Antibody Fv variants against the aprataxin-like protein HIT domain

The target was the HIT domain of the aprataxin-like protein from Schizosaccharomyces pombe.

Target sequence: LKVYIESPESYKNVIYYDDDVVLVRDMFPKSKMHLLLMTRDPHLTHVHPLEIMMKHRSLVEKLVSYVQGDLSGLIFDEARNCLSQQLTNEALCNYIKVGFHAGPSMNNLHLHIMTLDHVSPSL

Starting Fv, numbered sequentially along each chain: VH: QVQLVQSGAEVKKPGASVKVSCKAFGYNFLLYTIHWVRQAPGQGLEWVGWIYPYMGRKNYAQKFQGRVTMTRDTSISTAYMELSRLRSDDTAVYYCARDQPYTGALDIWGQGTMVTVSS VL: DIQMTQSPSSVSASVGDRVTIACRASESVSNLLNWYQQRPGKAPQLLIYAASSLQSGVPSRFSGSGSGTDFTLTINSLQPEDFATYYCQQAGSSLYTFGGGTKLEIK

The predicted pose of the binder on its target:
């Protein structure tokens, strides 16, 4: 994951990056869509996620704001592509979860953006 | 139907350039990386590089660095590969192929474009 | 770059035989190893993705196995239409590589 922060331009599974964040497709997906959003801030990439949540809440808020704002279109397009082209963004909200994993084995906070593949479909 | 349709065969002289197009149909062009793969007559498959249409990001095999340029036009769902300073050993069929996200499998291939470089 | 070594380079076999083709990566590619069939004069076609998953429309006589560095493609009852060249391809890196190919000839 560190390589995506340092050299996002080189990796095929990076689907978005700017100076502040990188969005990648997880190479070991747990669902049809599984994305990771991470900070590129060198002061925070070596910090344990529990410390970030306690002492660096502005980073948590920034990552969430990317998901709800600038990246929402891309995320909904990706989810629709993985699930069904007929789903509206409103319907897709019922099939997407966003969160952090407890007990991560590595530093840097990862925001997971995933489809809920075994939720009953509203077909 | 999902398909990739390539431009027609090209005959070029050494030192020239060629630009091959690959038009996508039936899927969201922005979300799938397009790879270029070539095959010289009687030879195996050789990976040239990829382009990710959403951001236009690209990466090339080291052998082609400095000679290949991959671009796309998202308004017409088309990827391009341009190879410059052609030499006779660039004679090959050039394929574009769509990348399956997560597996990296090339699940849809274009029909191929024969590029012949001869003096 | 991850080097892919494919063996054998060619094989002759009879209809009904079991044929195994091997592919080895110079470093781990996890399960990100794909197999292709190419008939003469045609574009390659995906057979197996993620080491062992059959692409839609591929007959069940084809199977893939392996992880890490060592992978196999098996054809369990060779049919005449299986005469083709087979390639492995790693996607464990953003810089893809193909194996050298295995030409399957029917005796």
């Amino acid at each position: 994951l560190k390589v995506y922060i340092e050299s996002p331009e080189s990796y095929k599974n990076v689907i978005y990056y700017d100076d502040d964040v990188v969005l990648v497709r997880d190479m070991f997906p747990k669902s049809k869509m599984h994305l990771l959003l991470m900070t590129r801030d060198p002061h925070l990439t070596h910090v344990h996620p529990l410390e970030i949540m306690m002492k660096h809440r502005s980073l948590v808020e920034k990552l969430v704001s990317y998901v709800q704002g600038d990246l929402s279109g891309l995320i909904f397009d990706e989810a629709r592509n993985c699930l069904s082209q007929q789903l509206t963004n409103e319907a897709l909200c019922n099939y997407i979860k966003v969160g952090f994993h407890a007990g991560p084995s590595m530093n840097n906070l990862h925001l997971h953006i995933m489809t809920l593949d075994h939720v009953s479909p509203s077909l | 139907q999902v398909q990739l349709v390539q431009s027609g065969a090209e005959v070029k002289k050494p030192g020239a350039s060629v630009k091959v197009s690959c038009k996508a149909f039936g899927y969201n062009f922005l979300l799938y990386t397009i790879h270029w793969v070539r095959q010289a007559p009687g030879q195996g498959l050789e990976w040239v590089g990829w382009i990710y249409p959403y951001m236009g990001r690209k990466n090339y095999a080291q052998k082609f660095q400095g000679r290949v340029t991959m671009t796309r036009d998202t308004s017409i769902s088309t990827a391009y590969m341009e190879l410059s300073r052609l030499r006779s050993d660039d004679t090959a069929v050039y394929y574009c192929a769509r990348d399956q996200p997560y597996t990296g499998a090339l699940d849809i291939w274009g029909q191929g474009t024969m590029v012949t470089v001869s003096s | 770059d991850i080097q892919m070594t494919q063996s054998p380079s060619s094989v002759s076999a009879s209809v009904g035989d079991r044929v195994t083709i091997a592919c080895r990566a110079s470093e781990s590619v996890s399960n990100l190893l794909n197999w292709y069939q190419q008939r003469p004069g045609k574009a390659p076609q995906l057979l197996i993705y993620a080491a062992s998953s059959l692409q839609s429309g591929v007959p069940s006589r084809f199977s893939g196995s392996g992880s890490g560095t060592d992978f196999t493609l098996t054809i369990n009852s060779l049919q005449p239409e299986d005469f083709a060249t087979y390639y492995c391809q790693q996607a464990g890196s953003s810089l893809y590589t193909f194996g050298g190919g295995t030409k399957l000839e029917i005796k």

All structures and binding outcomes described here were computed, not measured.

Round 1. The starting Fv took two VL mutations, L to H at position 95 and Y to F at position 96, and predicted affinity fell. Neither residue at VL position 95 made lasting contact. VL Y96 had packed against target K12 and hydrogen-bonded to it; phenylalanine, lacking the hydroxyl, kept only the packing. VL S94 also moved its hydrogen bond from the backbone of target K12 to that of S10. Weaker polar contact around the lysine may explain the fall. Neither mutation was kept.

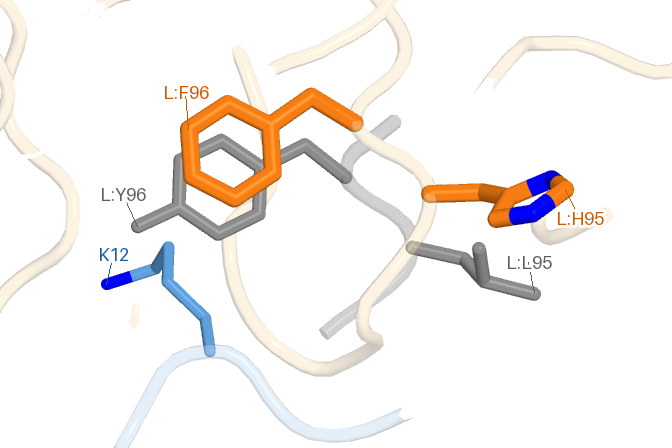
VL L to H at position 95 and Y to F at position 96 near target K12, with old side chains gray, new ones orange and target residues blue. Throughout, dashed lines are the polar contacts of just the one model drawn; the text goes by what most predictions agree on, which may be fewer bonds.

Round 2. In VH, T to Q at position 33 and Y to W at position 52 made predicted affinity fall sharply. In the parent sequence, VH T33 rested against target K12 and VH Y52 against target I15. Both replacements were larger and may have crowded these sites, but the variant could not be placed reliably on the target. It was discarded.

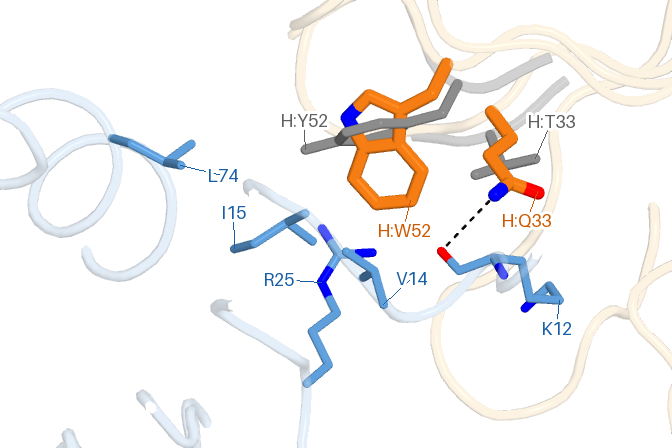
VH T to Q at position 33 and Y to W at position 52, with target K12, V14, I15, R25 and L74.

Round 3. Y to I at position 52 and R to V at position 57, both in VH, brought a large fall in predicted affinity. VH R57 had lain against target E9, V14 and Y17 and hydrogen-bonded to the backbone of Y11 and V14. Valine's side chain could form no such bonds, while isoleucine removed the aromatic ring beside target I15. With no dependable model of the complex, the cause remained open. The parent sequence stood.

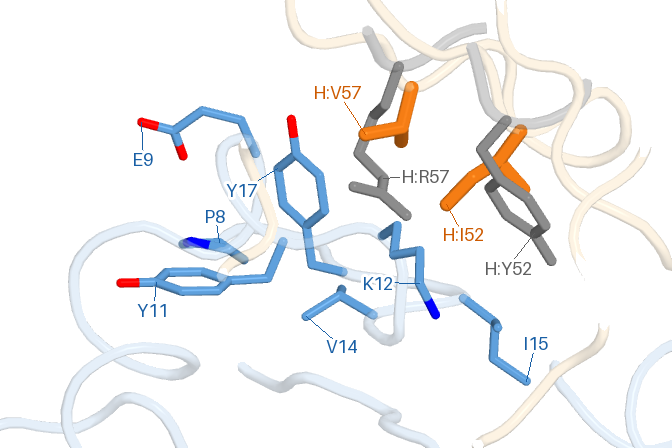
VH Y to I at position 52 and R to V at position 57, with target E9, Y11, V14, I15 and Y17.

Round 4. VH received W to D at position 50 and Y to W at position 102, and predicted affinity fell steeply. VH W50 had covered target S10, Y11 and K12, a surface that a small, charged aspartate was unlikely to span. VH Y102 had packed against target R25, D26 and P29 and bonded to the H34 backbone, where tryptophan might have fitted poorly. The new binding geometry was uncertain, and both mutations were dropped.

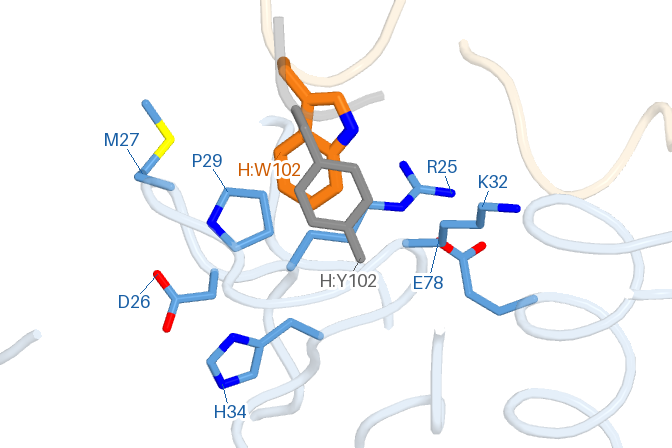
VH Y to W at position 102, with target R25, D26, P29 and H34.

Round 5. With K to T at position 58 and Y to R at position 102 in VH, predicted affinity held steady. Either residue at VH position 58 only grazed target E9. VH R102 kept the contact with target P29 and traded tyrosine's other contacts for hydrogen bonds to the backbone of S31 and K32. VH R57 gained a bond to the target P8 backbone, and the VH P101 backbone gained one to target K12, while VL S94 lost its bond to that lysine. Gains and losses apparently balanced, and the parent sequence was retained.

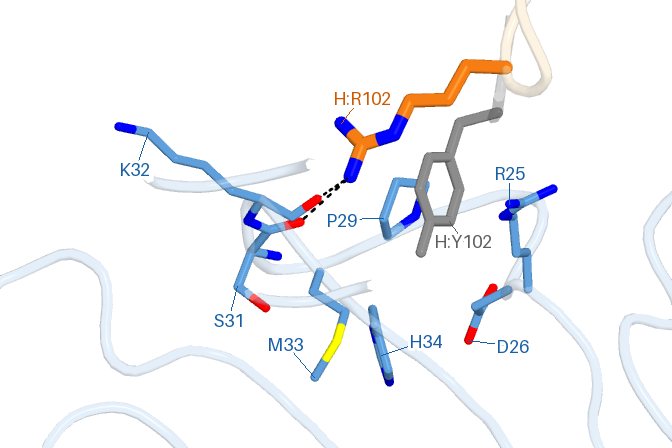
VH Y to R at position 102, with target R25, P29, S31, K32 and H34.

Round 6. The VH mutations L to K at position 31 and G to Q at position 104 sent predicted affinity far below that of the parent sequence. VH L31 had leaned on target D77 and N81, with its backbone bonded to R25, and VH G104 had just brushed target K12. Adding a side chain beside that lysine may have obstructed it, though no trustworthy structure was available to show this. The pair was set aside.

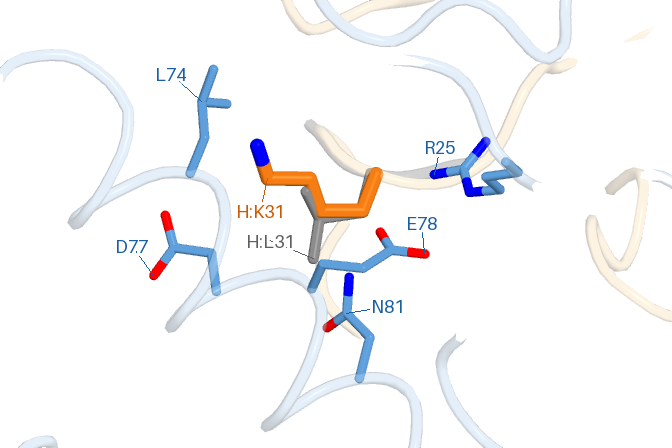
VH L to K at position 31, with target R25, D77, E78 and N81.

Round 7. A to G at position 105 of VH and V to I at position 29 of VL left predicted affinity about the same. Neither position touched the target consistently before or after, which may be why these modest changes in size were tolerated. Elsewhere, VL L32 came against target M27 and VL S94 bonded to the target S10 backbone, without evident benefit. The mutations were not carried forward.

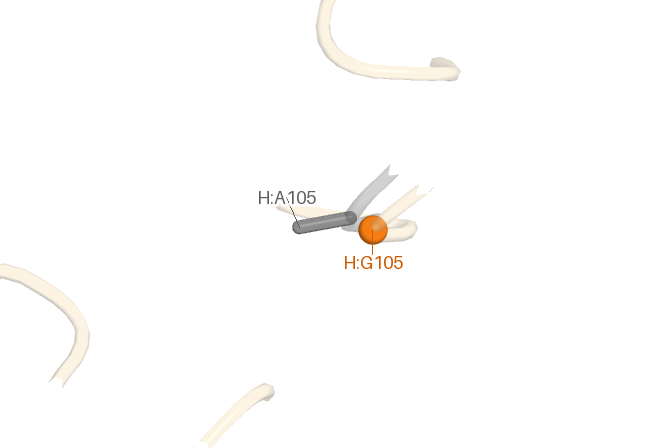
VH A to G at position 105, with no target residue near enough to be drawn.

Round 8. Y to F at position 54 of VH was paired with Y to R at position 96 of VL, and predicted affinity fell a long way. VH Y54 had contacted target L74, something phenylalanine could in principle still do. The arginine, however, put a positive charge where VL Y96 had met the positive target K12. Repulsion was plausible but unproven, since the mutations came together and the modelled placement was unreliable. The parent sequence stayed.

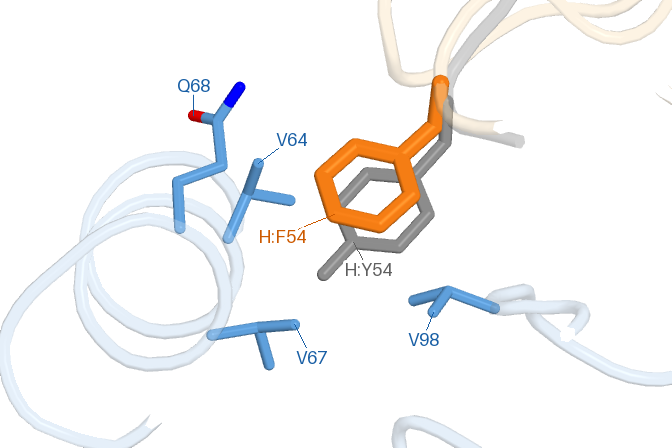
VH Y to F at position 54, with the old binder laid onto the new pose and target V64, V67, Q68 and V98 drawn.

Round 9. After Y to S at position 32 and N to Y at position 59 in VH, predicted affinity was essentially unchanged. VH Y32 had packed against and hydrogen-bonded to target N81, which the short serine scarcely reached. VH Y59 replaced a bond to the target S10 backbone with packing. Meanwhile, VH L31 shifted from target N81 to E78, and VL S94 switched its bond from target K12 to S10. These rearrangements may have offset the losses. The variant was not adopted.

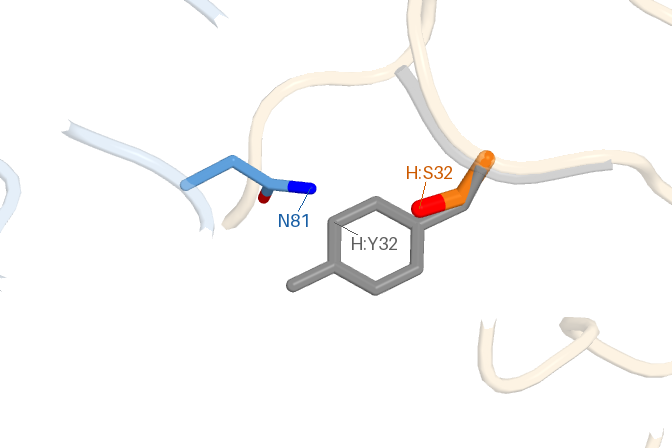
VH Y to S at position 32, beside target N81.

Round 10. L to Q at position 31 of VH and Y to Q at position 96 of VL led to a fall in predicted affinity. VH Q31 preserved leucine's contacts with target R25, D77 and N81, whereas VL Q96 hardly reached target K12. VH H35 came against that lysine, but VL S94 again moved its bond to target S10, and VH Y32 lost its bond to target N81. As in round 1, a looser hold on target K12 was a likely contributor. Both mutations were rejected.

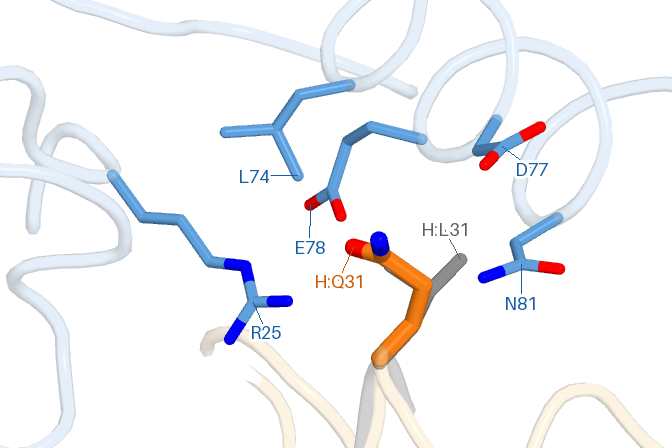
VH L to Q at position 31, with target R25, D77 and N81.

Round 11. When VH carried W to K at position 50 and G to D at position 104, predicted affinity fell heavily. The broad ring over target S10, Y11 and K12 gave way to a flexible, positive side chain. Aspartate might have paired with target K12, but could also have lacked room where glycine had been. No convincing complex emerged to settle the matter, and the parent sequence was kept.

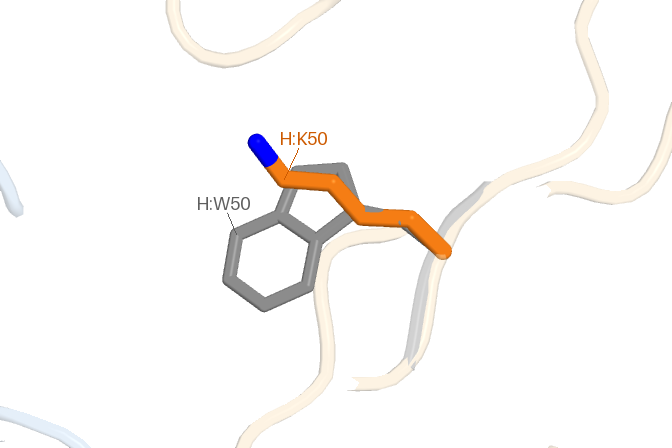
VH W to K at position 50, with the old binder laid onto the new pose and no target residue close enough to draw.

Round 12. Y to H at position 32 of VH was paired with S to D at position 30 of VL, and predicted affinity rose. The smaller VH H32 ring kept the hydrogen bond to target N81 without tyrosine's packing. VL D30 sat against target F28 as serine had. These contacts did not explain the gain, and neither mutation could be credited alone. Both entered the parent sequence.

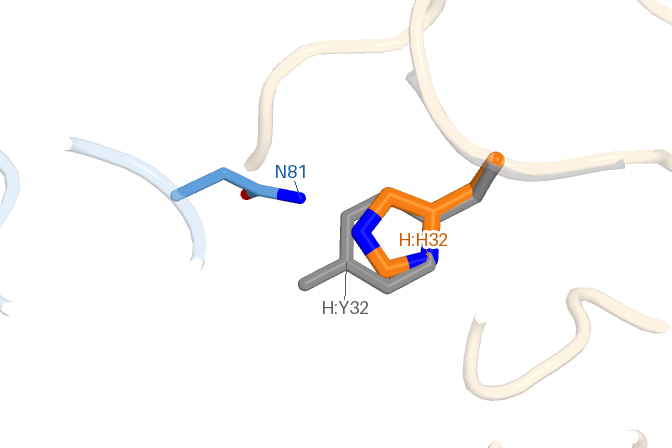
VH Y to H at position 32, beside target N81.

Round 13. In VL, A to S at position 91 and G to Y at position 92 gave a slight rise in predicted affinity. Both original residues had only skimmed target M27. VL S91 made no persistent contact, but VL Y92 packed against the methionine. Aromatic rings often pair well with this flexible, sulfur-containing side chain, which could account for the small gain, although the tyrosine was not tested alone. Both mutations were carried forward.

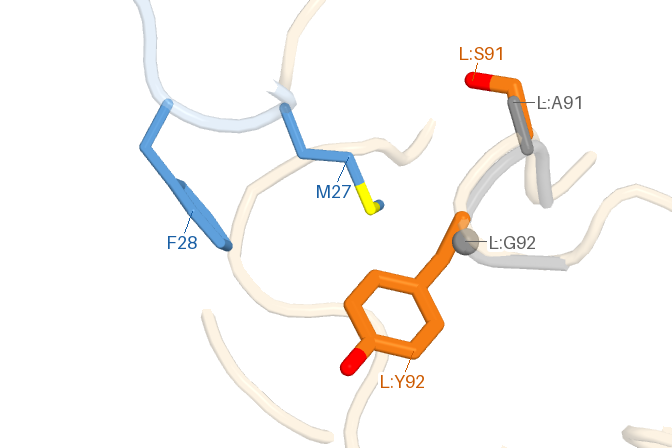
VL A to S at position 91 and G to Y at position 92, with target M27 and F28.

Round 14. VH took L to N at position 31 and M to F at position 55, and predicted affinity fell sharply. VH N31 kept the same partners as leucine. VH M55 had lain against target Y16 and Y17, whereas F55 met I15, Y16 and L74. Nearby, VH Y52 lost a bond to the target I15 backbone, and VH R57 lost a bond to the target E9 backbone along with its V14 packing. VL S94 gained packing against target Y11. The rigid ring may have disturbed its CDR-H2 neighbours. Neither mutation was kept.

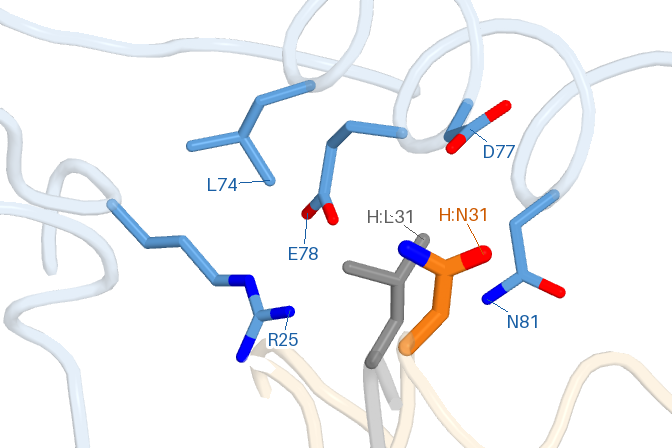
VH L to N at position 31, with target R25, L74, D77 and N81.

Round 15. With R to N at position 57 and D to E at position 99 in VH, predicted affinity rose. VH N57 still packed against target E9 and bonded to its backbone, but gave up arginine's contacts with Y11, V14 and Y17. VH E99 preserved the salt bridge to target K12. That lysine gained a bond from the VL S91 backbone and ceased packing against VH T33 and H35. The longer glutamate may have positioned it more favorably, though the two effects were not separated. Both mutations joined the parent sequence.

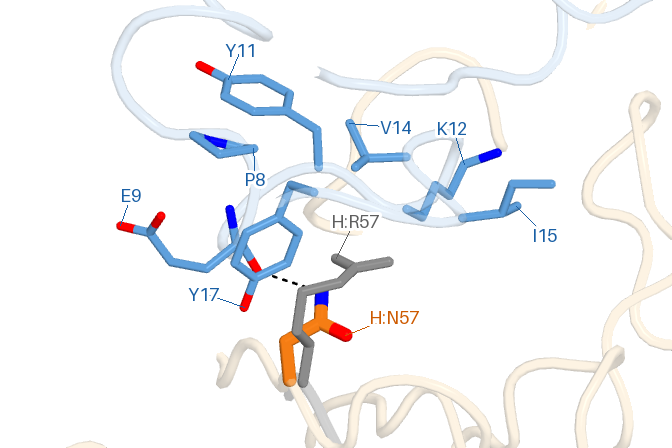
VH R to N at position 57, with target E9, Y11, V14 and Y17.

Round 16. Y to W at position 54 and Y to I at position 102, both in VH, produced a steep fall in predicted affinity. VH W54 retained target L74 and added Y16. VH I102 packed against target R25, M27 and P29 but could not reproduce the tyrosine's hydrogen bonds to E78 and the H34 backbone. VL D30, L32 and S91 also lost their respective contacts with target F28, M27 and K12. The added packing apparently did not cover these losses, and the parent sequence stood.

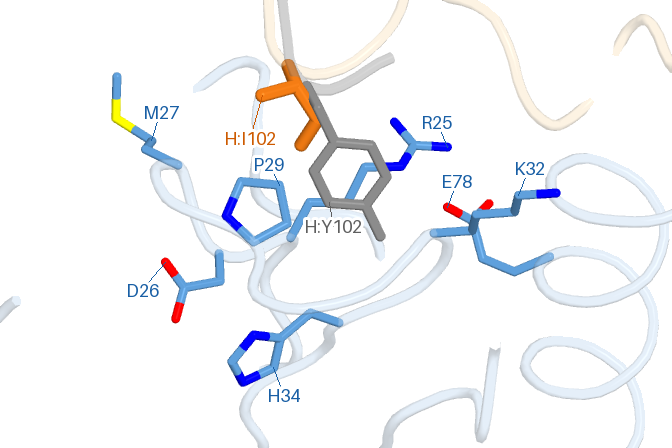
VH Y to I at position 102, with target R25, M27, P29, H34 and E78.

Round 17. The VH mutations Y to S at position 54 and Y to Q at position 102 made predicted affinity fall greatly. VH S54 no longer reached target L74, and VH Q102 kept only the packing against target P29. VH E99 added packing against target K12, but VL S91 lost its bond there and VL L32 parted from target M27. Removing both rings probably cost packing as well as polar anchoring. The variant was discarded.

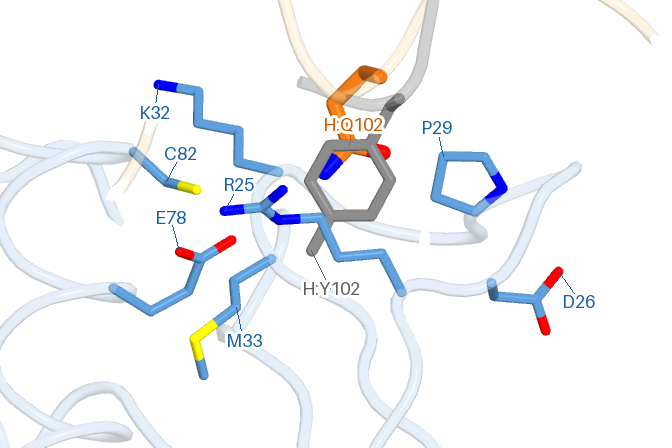
VH Y to Q at position 102, with target R25, P29, K32 and E78.

The best design was the parent sequence from round 15, with predicted affinity far above that of the start and a confidently modelled interface. It combined VH H32, N57 and E99 with VL D30, S91 and Y92.

Final Fv: VH: QVQLVQSGAEVKKPGASVKVSCKAFGYNFLLHTIHWVRQAPGQGLEWVGWIYPYMGNKNYAQKFQGRVTMTRDTSISTAYMELSRLRSDDTAVYYCAREQPYTGALDIWGQGTMVTVSS VL: DIQMTQSPSSVSASVGDRVTIACRASESVDNLLNWYQQRPGKAPQLLIYAASSLQSGVPSRFSGSGSGTDFTLTINSLQPEDFATYYCQQSYSSLYTFGGGTKLEIK

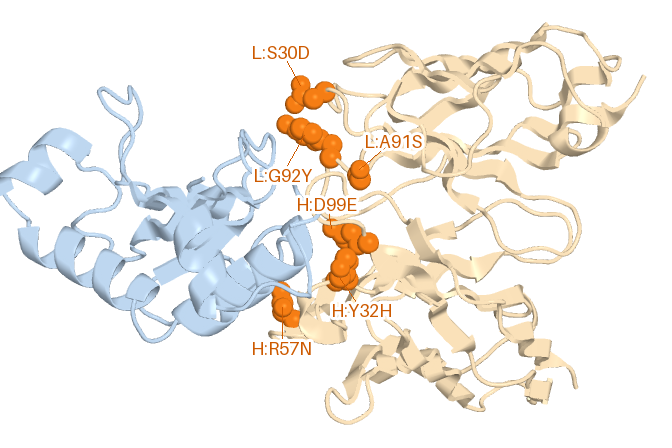
The whole final complex, with the target pale blue, the binder pale orange and side chains that differ from the start as orange spheres.

Overall, the predictions favored a binder that surrounded target K12, with an acid at VH position 99 (glutamate in the best design), aromatic packing from VH W50 and VL Y96, and hydrogen bonds from VL S94 and the VL S91 backbone. At VH position 102 they favored a side chain with both reach and hydrogen bonding. Tyrosine engaged target R25, P29, H34 and E78, and arginine was tolerated.

The preferred design also placed VH Y52 and M55 along the target strand from I15 to Y17, VH Y54 against target L74, VH L31 against target D77 and N81, and VL Y92 against target M27. Polar VH H32 and N57 met target N81 and E9, and VL D30 met target F28.

The predictions disfavored variants with a charge at VH position 50, a larger residue in place of VH G104, phenylalanine at VH position 55, or tryptophan, isoleucine or glutamine at VH position 102. The same held for every replacement tried at VH L31, Y52 and Y54 and at VL Y96. Because all mutations came in pairs, each preference at a single position remained an inference.